The target is a WYL domain-containing protein from Domibacillus.

Target sequence: MNGLFQASLEEQKPIVIMYITEDRVITDRNIIVRKIHLEYIRAYCMKRGGLRTFKRENTLAVAKPKKRREGYA

Starting nanobody binder, numbered sequentially along the chain: QVQLVESGGGLVQAGGSLRLSCAASGFTVSDGPFGWYRQAPGKQRELVAAISAGGMIAYADFVKGRFTISRGNAKNTVYLQMNSLSVEDTAVYYCATYLLDEYTGRYTAYWGQGTQVTVSS

Here is the predicted structure of the unmutated complex.
């Protein structure tokens, strides 16, 4: 997990995280990491268009973006 | 419209297995992320397993190796295969998803009613 965060920070390339909200709901987020802290990640959220704080304990998984054909919701 | 219905719970002896199902209607299971959650009496609801819309999978630390989350797209259903059950796994199990609500333009959480899992020693 930390390797992908660090690579995103250094290369400013997007990654996908699986994040659980405080209401305990699972979300996918496409982000570009701006700062790595001990307990959280500051990252640009591509879909929402702004900097967000993601708790590391609520970040369930991280992956490189896949080339996807979007099923639109 | 959007509805999740859990099934497959019941009474099982320690060391046994159960397969939970979360049948979806009003949307296609491939469109959204799913989480399986559980709540024992007097405890907070906790994540058990998650599968993202993009196919990433995560398990809570207490679960890895024993449970498997999967999608059955042909049946529009998400599953939780639970093996090697212990008394500590006794809880009501819920599935949930997070989808765009076309009427409000906002993402909304949808929860099932829950299914009881009871593991006897």
């Amino acid at each position: 997990m930390n390797g992908l965060f660090q690579a995103s920070l250094e290369e400013q390339k997007p990654i996908v995280i699986m994040y659980i909200t405080e209401d305990r709901v699972i979300t996918d987020r496409n982000i570009i990491v701006r700062k790595i802290h001990l307990e959280y990640i500051r990252a640009y959220c591509m879909k929402r268009g702004g900097l967000r704080t993601f708790k590391r304990e609520n970040t369930l998984a991280v992956a490189k973006p896949k080339k996807r054909r979007e099923g639109y919701a | 419209q959007v509805q999740l219905v859990e099934s497959g719970g019941g009474l099982v002896q320690a060391g046994g297995s159960l397969r939970l199902s979360c049948a979806a209607s009003g949307f296609t299971v491939s469109d959204g992320p799913f989480g399986w959650y559980r709540q024992a009496p007097g405890k907070q609801r906790e994540l058990v397993a998650a599968i993202s819309a993009g196919g990433m999978i995560a398990y809570a630390d207490f679960v890895k190796g024993r449970f498997t989350i999967s999608r059955g797209n042909a049946k529009n259903t998400v599953y939780l295969q639970m093996n090697s059950l212990s008394v500590e796994d006794t809880a009501v199990y819920y599935c949930a998803t997070y989808l765009l609500d076309e009427y409000t333009g906002r993402y909304t959480a949808y929860w099932g009613q829950g299914t009881q899992v009871t593991v006897s020693s």

Everything said here about structures and binding comes from computational prediction rather than measurement.

## Trial 1: S52D+Y98F

Is S52D+Y98F expected to enhance or reduce affinity relative to the starting binder? It is expected to reduce it.

The binder's S52, in CDR2, only grazes target M18 and D28, while its Y98, in CDR3, rests against target V25 and T27. The variant has no reliable modelled pose. An aspartate might be repelled by target D28, but the simultaneous removal of the tyrosine hydroxyl prevents blaming either change alone. The starting binder remains the parent sequence, meaning the best design so far, on which the next trial builds.

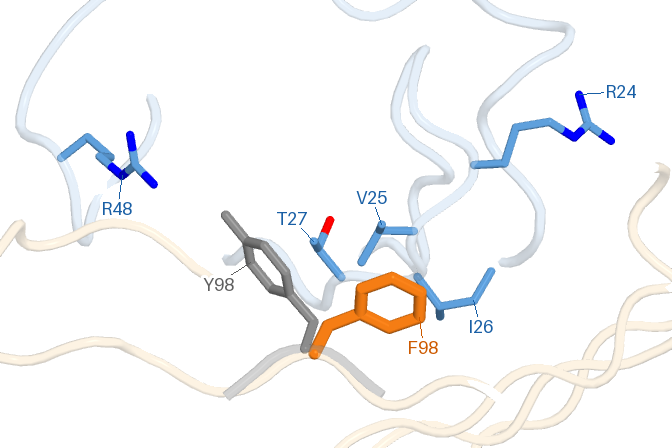
Y98F is overlaid on the parent's pose near target R24, V25, I26 and T27, with the old side chain gray, the new one orange and target residues blue. Each close-up shows one of several predicted models, with close polar atoms joined by dashes; the text goes by what most predictions agree on, which may be fewer bonds.

## Trial 2: A109M

Does the A109M variant outperform the parent sequence at binding? Yes, it is predicted to do so.

In CDR3, the binder's A109 touches target V25, whereas the longer methionine lies against target R24. Arginine has a hydrocarbon stem that a flexible nonpolar side chain can cover, which may explain the gain. The improvement comes despite losses elsewhere: binder L47 leaves target I26, binder Y98 leaves target T27, and the backbone of binder A53 stops hydrogen bonding to target D28. A109M is carried forward.

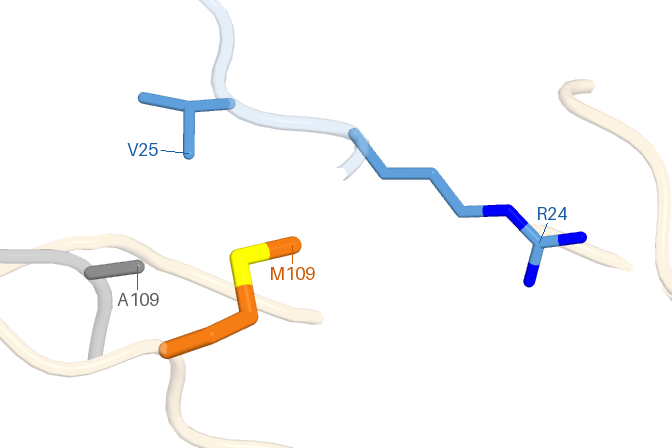
A109M is shown beside target R24 and V25.

## Trial 3: G54S

How does G54S change affinity for the target? The prediction leaves it about unchanged.

In the parent sequence, G54 in CDR2 hydrogen bonds through its backbone to target D28. Serine keeps this bond and also engages D28 with its hydroxyl. A new hydrogen bond often only replaces one made with water, which could be why it brings no clear benefit. The parent keeps glycine.

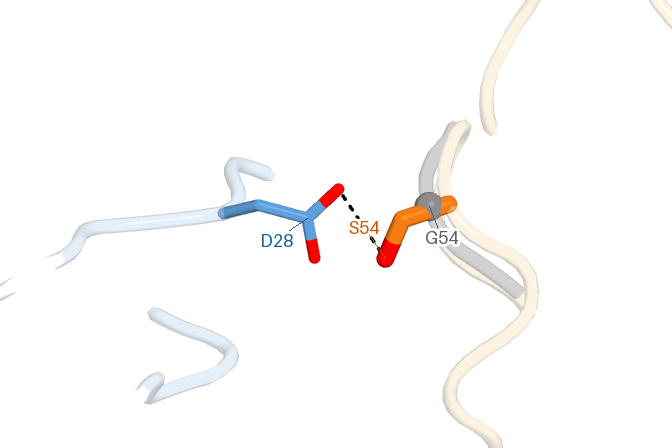
G54S is shown beside target D28.

## Trial 4: A58M

True or false: the A58M variant and the parent sequence bind the target about equally? False; the variant is predicted to bind worse.

The binder's A58, in CDR2, sets its methyl group against target L60. With methionine, the binder cannot be placed with confidence, so its new contacts are unknown. Both side chains are nonpolar, suggesting that the difficulty is a lack of room. Alanine stays.

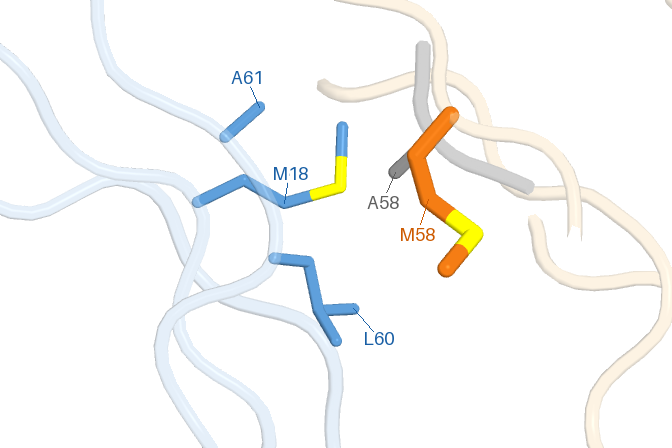
A58M appears with target M18, L60 and A61.

## Trial 5: M56N+I57T

Is M56N+I57T likely to strengthen binding? No, it is predicted to weaken binding greatly.

The binder's M56, in CDR2, spreads across a hydrophobic patch on the target's strands, formed by V16, I17, M18, A61, V62 and A63. Its neighbor I57 only brushes target M18 and A61. The variant yields no dependable pose. Putting a short, polar asparagine on that patch seems the likelier cause, although this pair cannot separate the two changes. Neither is kept.

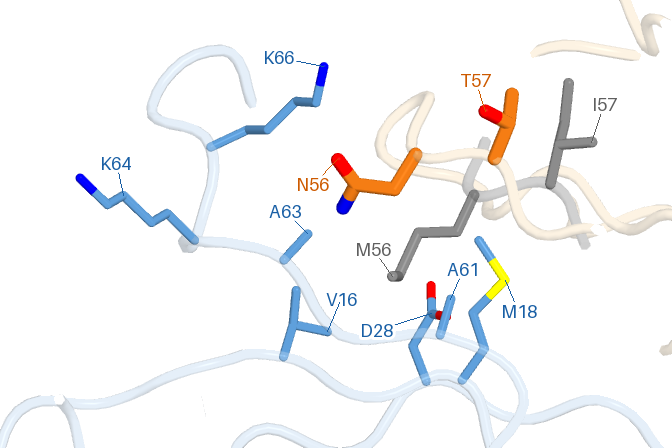
M56N+I57T appears with target residues including V16, M18, D28, A61 and A63.

## Trial 6: Y98D

Does the Y98D variant bind more tightly or more loosely than the parent sequence? Far more loosely, according to the prediction.

The binder's Y98 leans on target V25, and no trustworthy arrangement emerges with aspartate. Trading a broad ring for a short, charged side chain plausibly removes that contact and leaves a carboxylate beside a nonpolar surface, where shedding water is costly. The change is dropped.

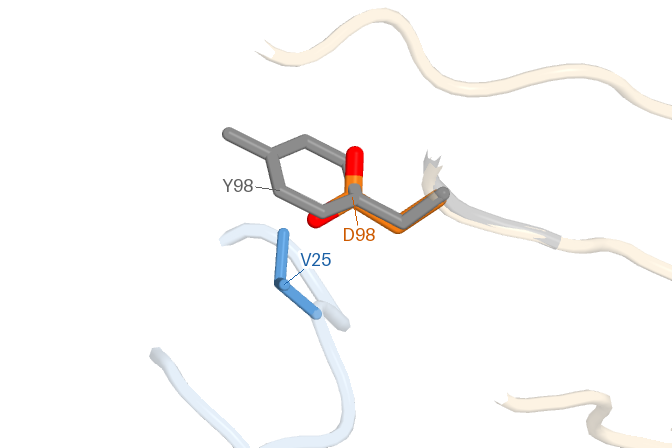
Y98D is overlaid on the parent's pose beside target V25.

## Trial 7: M56Y

Is M56Y expected to be affinity-enhancing or affinity-reducing? It is expected to be reducing.

Tyrosine keeps methionine's contacts with target V16, M18 and A63 but gives up I17, A61 and V62. It instead reaches target D28 and K66, hydrogen bonding to the K66 backbone. Elsewhere, the backbone of binder G55 bonds to target K66 and binder Y98 gains target R24 and I26, while binder Y37 and R45 lose their hold on target R24. The new contacts apparently do not repay those lost, and M56 stays.

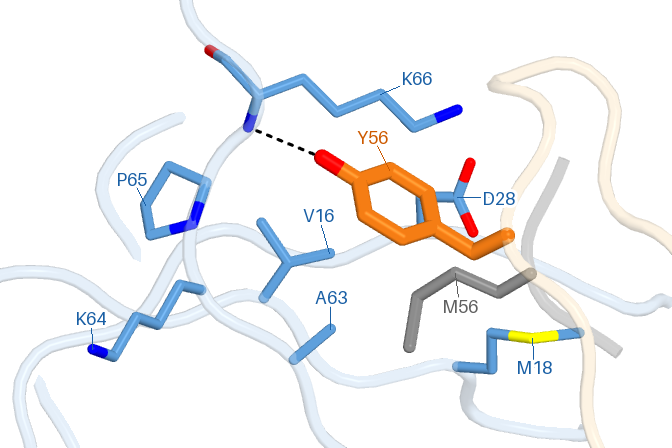
M56Y is shown among target V16, M18, D28, A63 and K66.

## Trial 8: S52F

Does the S52F variant outperform the parent sequence at binding? No, it is predicted to underperform by a wide margin.

In the current parent, S52 nestles against target M18 and hydrogen bonds to target D28. The phenylalanine variant has no convincing pose. Its ring cannot supply that hydrogen bond and is probably too large for the space serine occupies. Serine is retained.

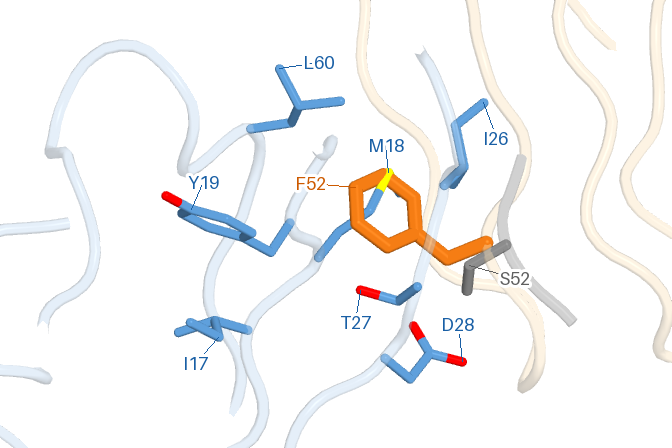
S52F is overlaid on the parent's pose near target residues including M18, I26, D28 and L60.

## Trial 9: M56N

How does M56N alone change affinity for the target? It sharply lowers the predicted affinity.

As in trial 5, the binder cannot be positioned reliably, but here the asparagine is enough without I57T. This supports the inference that the target patch around V16, M18 and A61 needs the nonpolar cover that methionine provides. The parent sequence is unchanged.

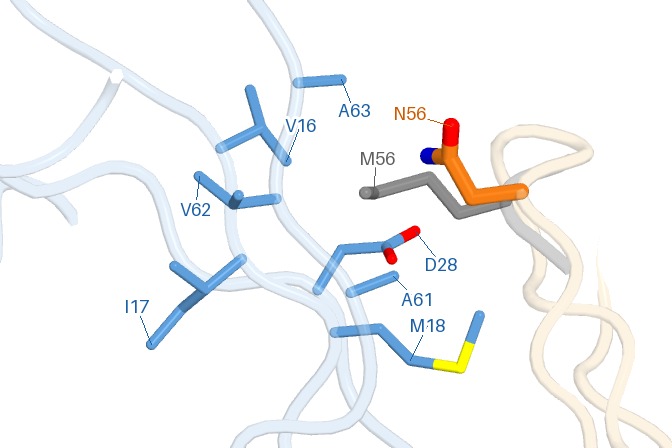
M56N is overlaid on the parent's pose near target V16, I17, M18, D28, A61, V62 and A63.

## Trial 10: S52R

True or false: the S52R variant binds about as well as the parent sequence? False; its predicted binding is far worse.

Arginine could in principle form a salt bridge with target D28, serine's hydrogen-bond partner, yet no credible complex emerges. As with phenylalanine, size may be the obstacle, since a complementary charge is of little use if the side chain cannot fit beside target M18. S52 stays.

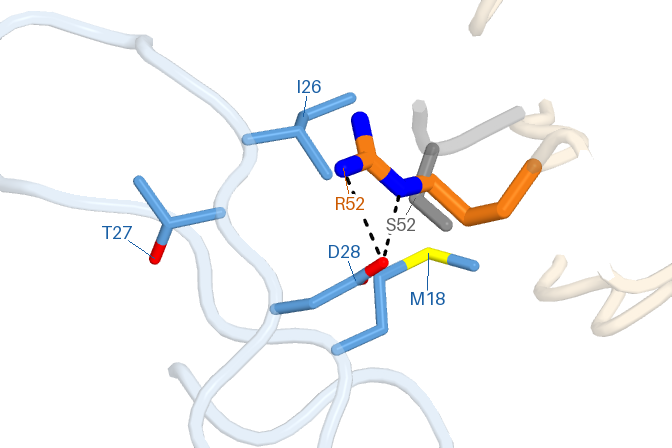
S52R is shown with target M18, I26, T27 and D28.

## Trial 11: M56F

Is M56F likely to strengthen binding? No, it is expected to weaken it.

Phenylalanine touches target V16, D28 and A63, losing methionine's contacts with I17, M18, A61 and V62. Like tyrosine, it costs less than asparagine does. A rigid ring seems able to cover part of the hydrophobic patch, while a flexible chain follows more of its contour. The parent sequence keeps methionine.

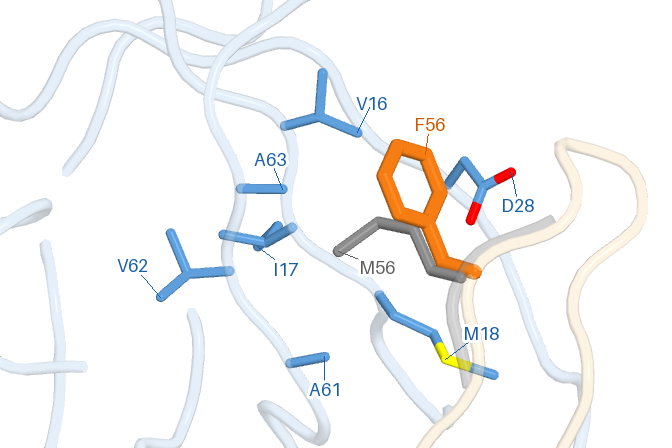
M56F appears among target V16, I17, M18, D28, A61, V62 and A63.

## Trial 12: S52Y

Would the S52Y variant hold the target more tightly or more loosely than the parent sequence does? Much more loosely, as modelled.

Tyrosine has a hydroxyl, as serine does, but carries it at the far end of a large ring. The variant's pose is too uncertain to interpret. Most likely the ring crowds target M18 and puts the hydroxyl out of position for target D28. The change is not kept.

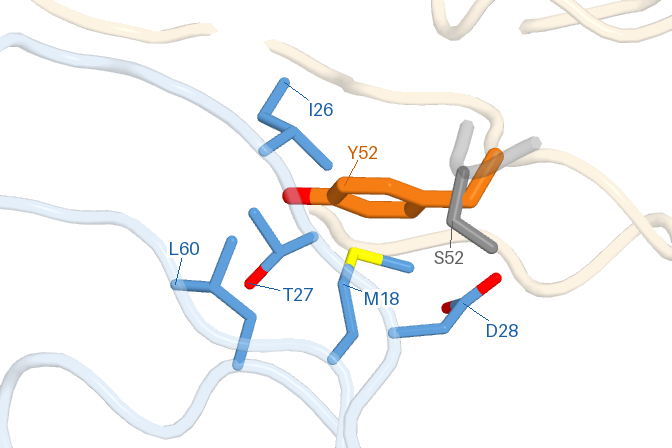
S52Y is overlaid on the parent's pose near target M18, I26, T27, D28 and L60.

## Trial 13: Y98H

Is Y98H expected to enhance or reduce affinity? It is expected to enhance it.

Histidine preserves tyrosine's contact with target V25, adds contact with target I26 and hydrogen bonds to the I26 backbone. The smaller ring appears to place a polar nitrogen at a suitable distance from this target strand. Binder Y107 also gains target V25, although binder Y37 loses its bond to the backbone of target R24 and binder A50 leaves target I26. Y98H joins A109M in the parent sequence.

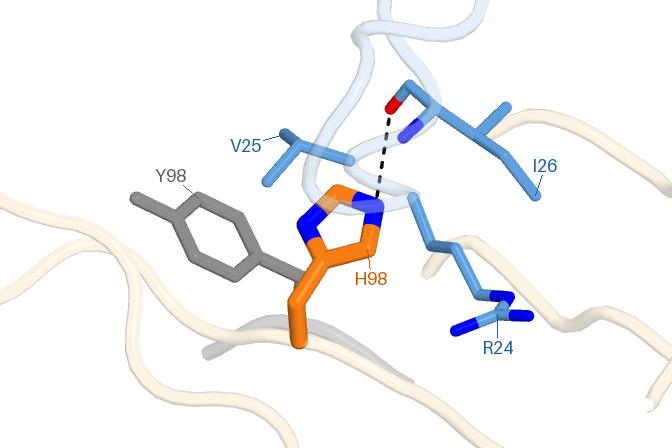
Y98H is shown beside target R24, V25 and I26.

## Trial 14: S52D

Does the S52D variant outperform the new parent sequence at binding? No, it is predicted to fall far short.

This time the change comes without Y98F, and again the binder finds no well-defined placement. Aspartate is much smaller than the other replacements tried here, so charge may matter more than bulk. Where serine touches target M18 and bonds to target D28, aspartate would bring two negative groups together. Serine remains.

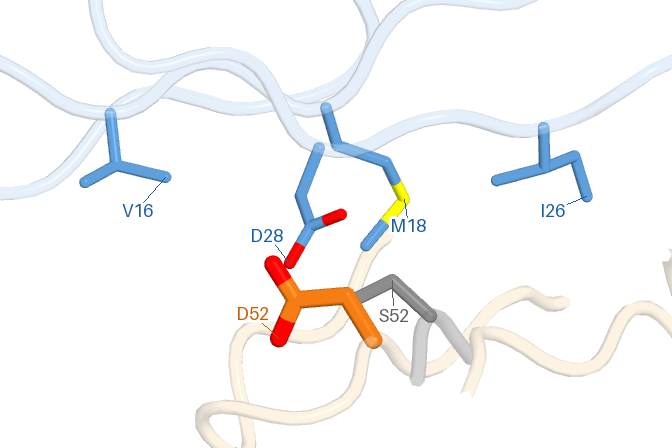
S52D appears with target V16, M18, I26 and D28.

## Trial 15: I57P

How does I57P change affinity for the target? It greatly lowers the computed affinity.

Proline, like isoleucine, makes only glancing contact with target M18 and A61. Binder A58 gains target M18, and the framework residue R45 loses its backbone hydrogen bond to target R24. These small shifts do not readily explain so large a drop. Proline restricts the backbone and lacks an amide hydrogen, so it may distort CDR2 next to M56. I57 is retained.

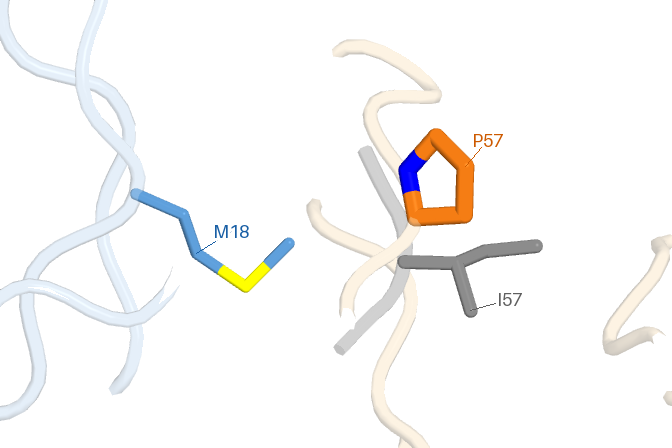
I57P is shown beside target M18.

## Trial 16: M56N+I57T with H98

True or false: with H98 now in the binder, the M56N+I57T variant and the parent sequence bind about equally? False; the variant is predicted to bind far worse.

Here the pair does give an interpretable pose. N56 hydrogen bonds to target D28 but abandons methionine's contacts with target V16, M18, A61, V62 and A63. T57 skims target M18 and A61 just as isoleucine does. The polar bond appears to be a poor exchange for covering the hydrophobic patch, and neither change is adopted.

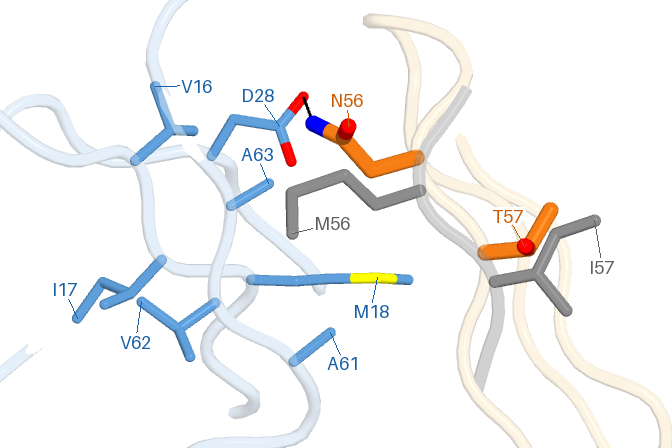
M56N+I57T is shown among target V16, I17, M18, D28, A61, V62 and A63.

## Trial 17: F34L+H98M

Is F34L+H98M likely to strengthen binding? No, a large weakening is predicted.

M98 still touches target V25 but loses histidine's contact and backbone hydrogen bond with target I26. In CDR1, F34 scarcely reaches target I26, and L34 has no consistent target contact. Binder Y107 and W111 lose target V25 and R24, respectively. In return, binder Y37 regains its bond to target R24, binder A50 meets target I26 and binder M56 meets target I17.

The missing bond to I26 may matter, or leucine may support CDR1 less well; the two effects cannot be separated. Both changes are dropped.

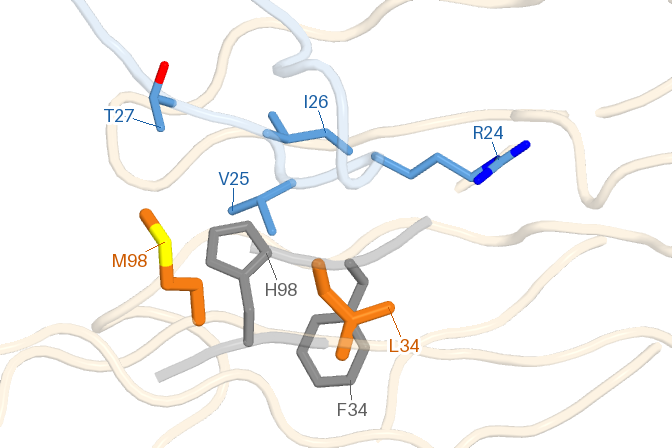
F34L+H98M appears with target R24, V25, I26 and T27.

## Trial 18: P33S+H98N

Does the P33S+H98N variant bind more tightly or more loosely than the parent sequence? More tightly, according to the prediction.

In CDR1, S33 keeps proline's contact with target I26 and adds a hydrogen bond to that residue's backbone. N98 does what histidine does, touching target V25 and I26 and bonding to the I26 backbone. Binder M56, Y107 and M109 also gain target I17, T27 and V25, respectively.

Two short polar side chains now engage the same stretch of target backbone, a plausible source of the gain, though neither change is tested alone. Both enter the parent sequence.

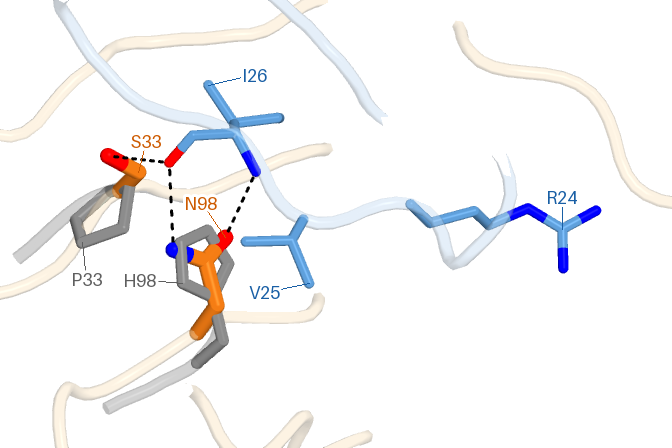
P33S+H98N is shown beside target R24, V25 and I26.

## Trial 19: M56V

Is M56V expected to be affinity-enhancing or affinity-reducing? It is expected to be strongly reducing.

Valine reaches only target M18 and A61, giving up methionine's contacts with V16, I17, V62 and A63. Being nonpolar is evidently not enough. Short valine and asparagine both fare worse than the aromatic rings do, which suggests that reach matters at this position. Methionine stays.

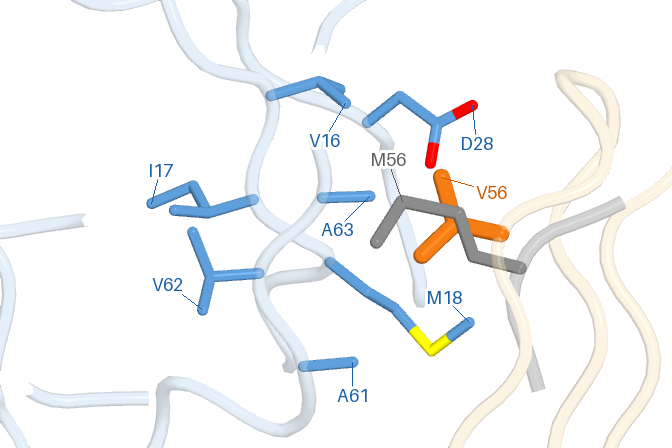
M56V appears among target V16, I17, M18, D28, A61, V62 and A63.

## What the predictions favor

The best design overall is the variant from trial 18, which carries P33S+Y98N+A109M relative to the starting binder. It is predicted to bind far better than the start, with moderate confidence in its modelled interface.

Final sequence: QVQLVESGGGLVQAGGSLRLSCAASGFTVSDGSFGWYRQAPGKQRELVAAISAGGMIAYADFVKGRFTISRGNAKNTVYLQMNSLSVEDTAVYYCATNLLDEYTGRYTMYWGQGTQVTVSS

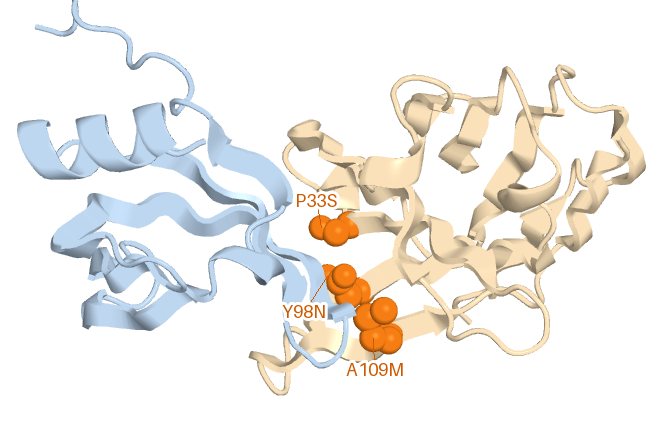
The whole final complex is shown with the target pale blue, the binder pale orange and the side chains that differ from the start as orange spheres.

Along the target strand from R24 to T27, the predictions favor compact polar side chains that can hydrogen bond to the backbone of I26. Histidine serves at binder position 98, and asparagine there together with serine at 33 does better still. Methionine is preferred to alanine at binder position 109, where it lies against target R24 and V25. Binder Y107 and the framework residues Y37, R45 and W111 complete the contacts with this strand, although no trial varies them.

On the target's hydrophobic patch, V16 to M18 and A61 to A63, the predictions favor a long, flexible, nonpolar side chain at binder position 56, with methionine ahead of every alternative tried. Beside it, they favor small residues: serine at binder position 52 to hydrogen bond with target D28, and alanine at 58 against target L60. Glycine and serine do about equally well at 54.

The binder changes to avoid, by these predictions, are bulky or charged residues at 52, short or aromatic ones at 56, proline at 57, methionine at 58 and aspartate at 98. Above all, they disfavor giving up cover of the hydrophobic patch in exchange for a new hydrogen bond.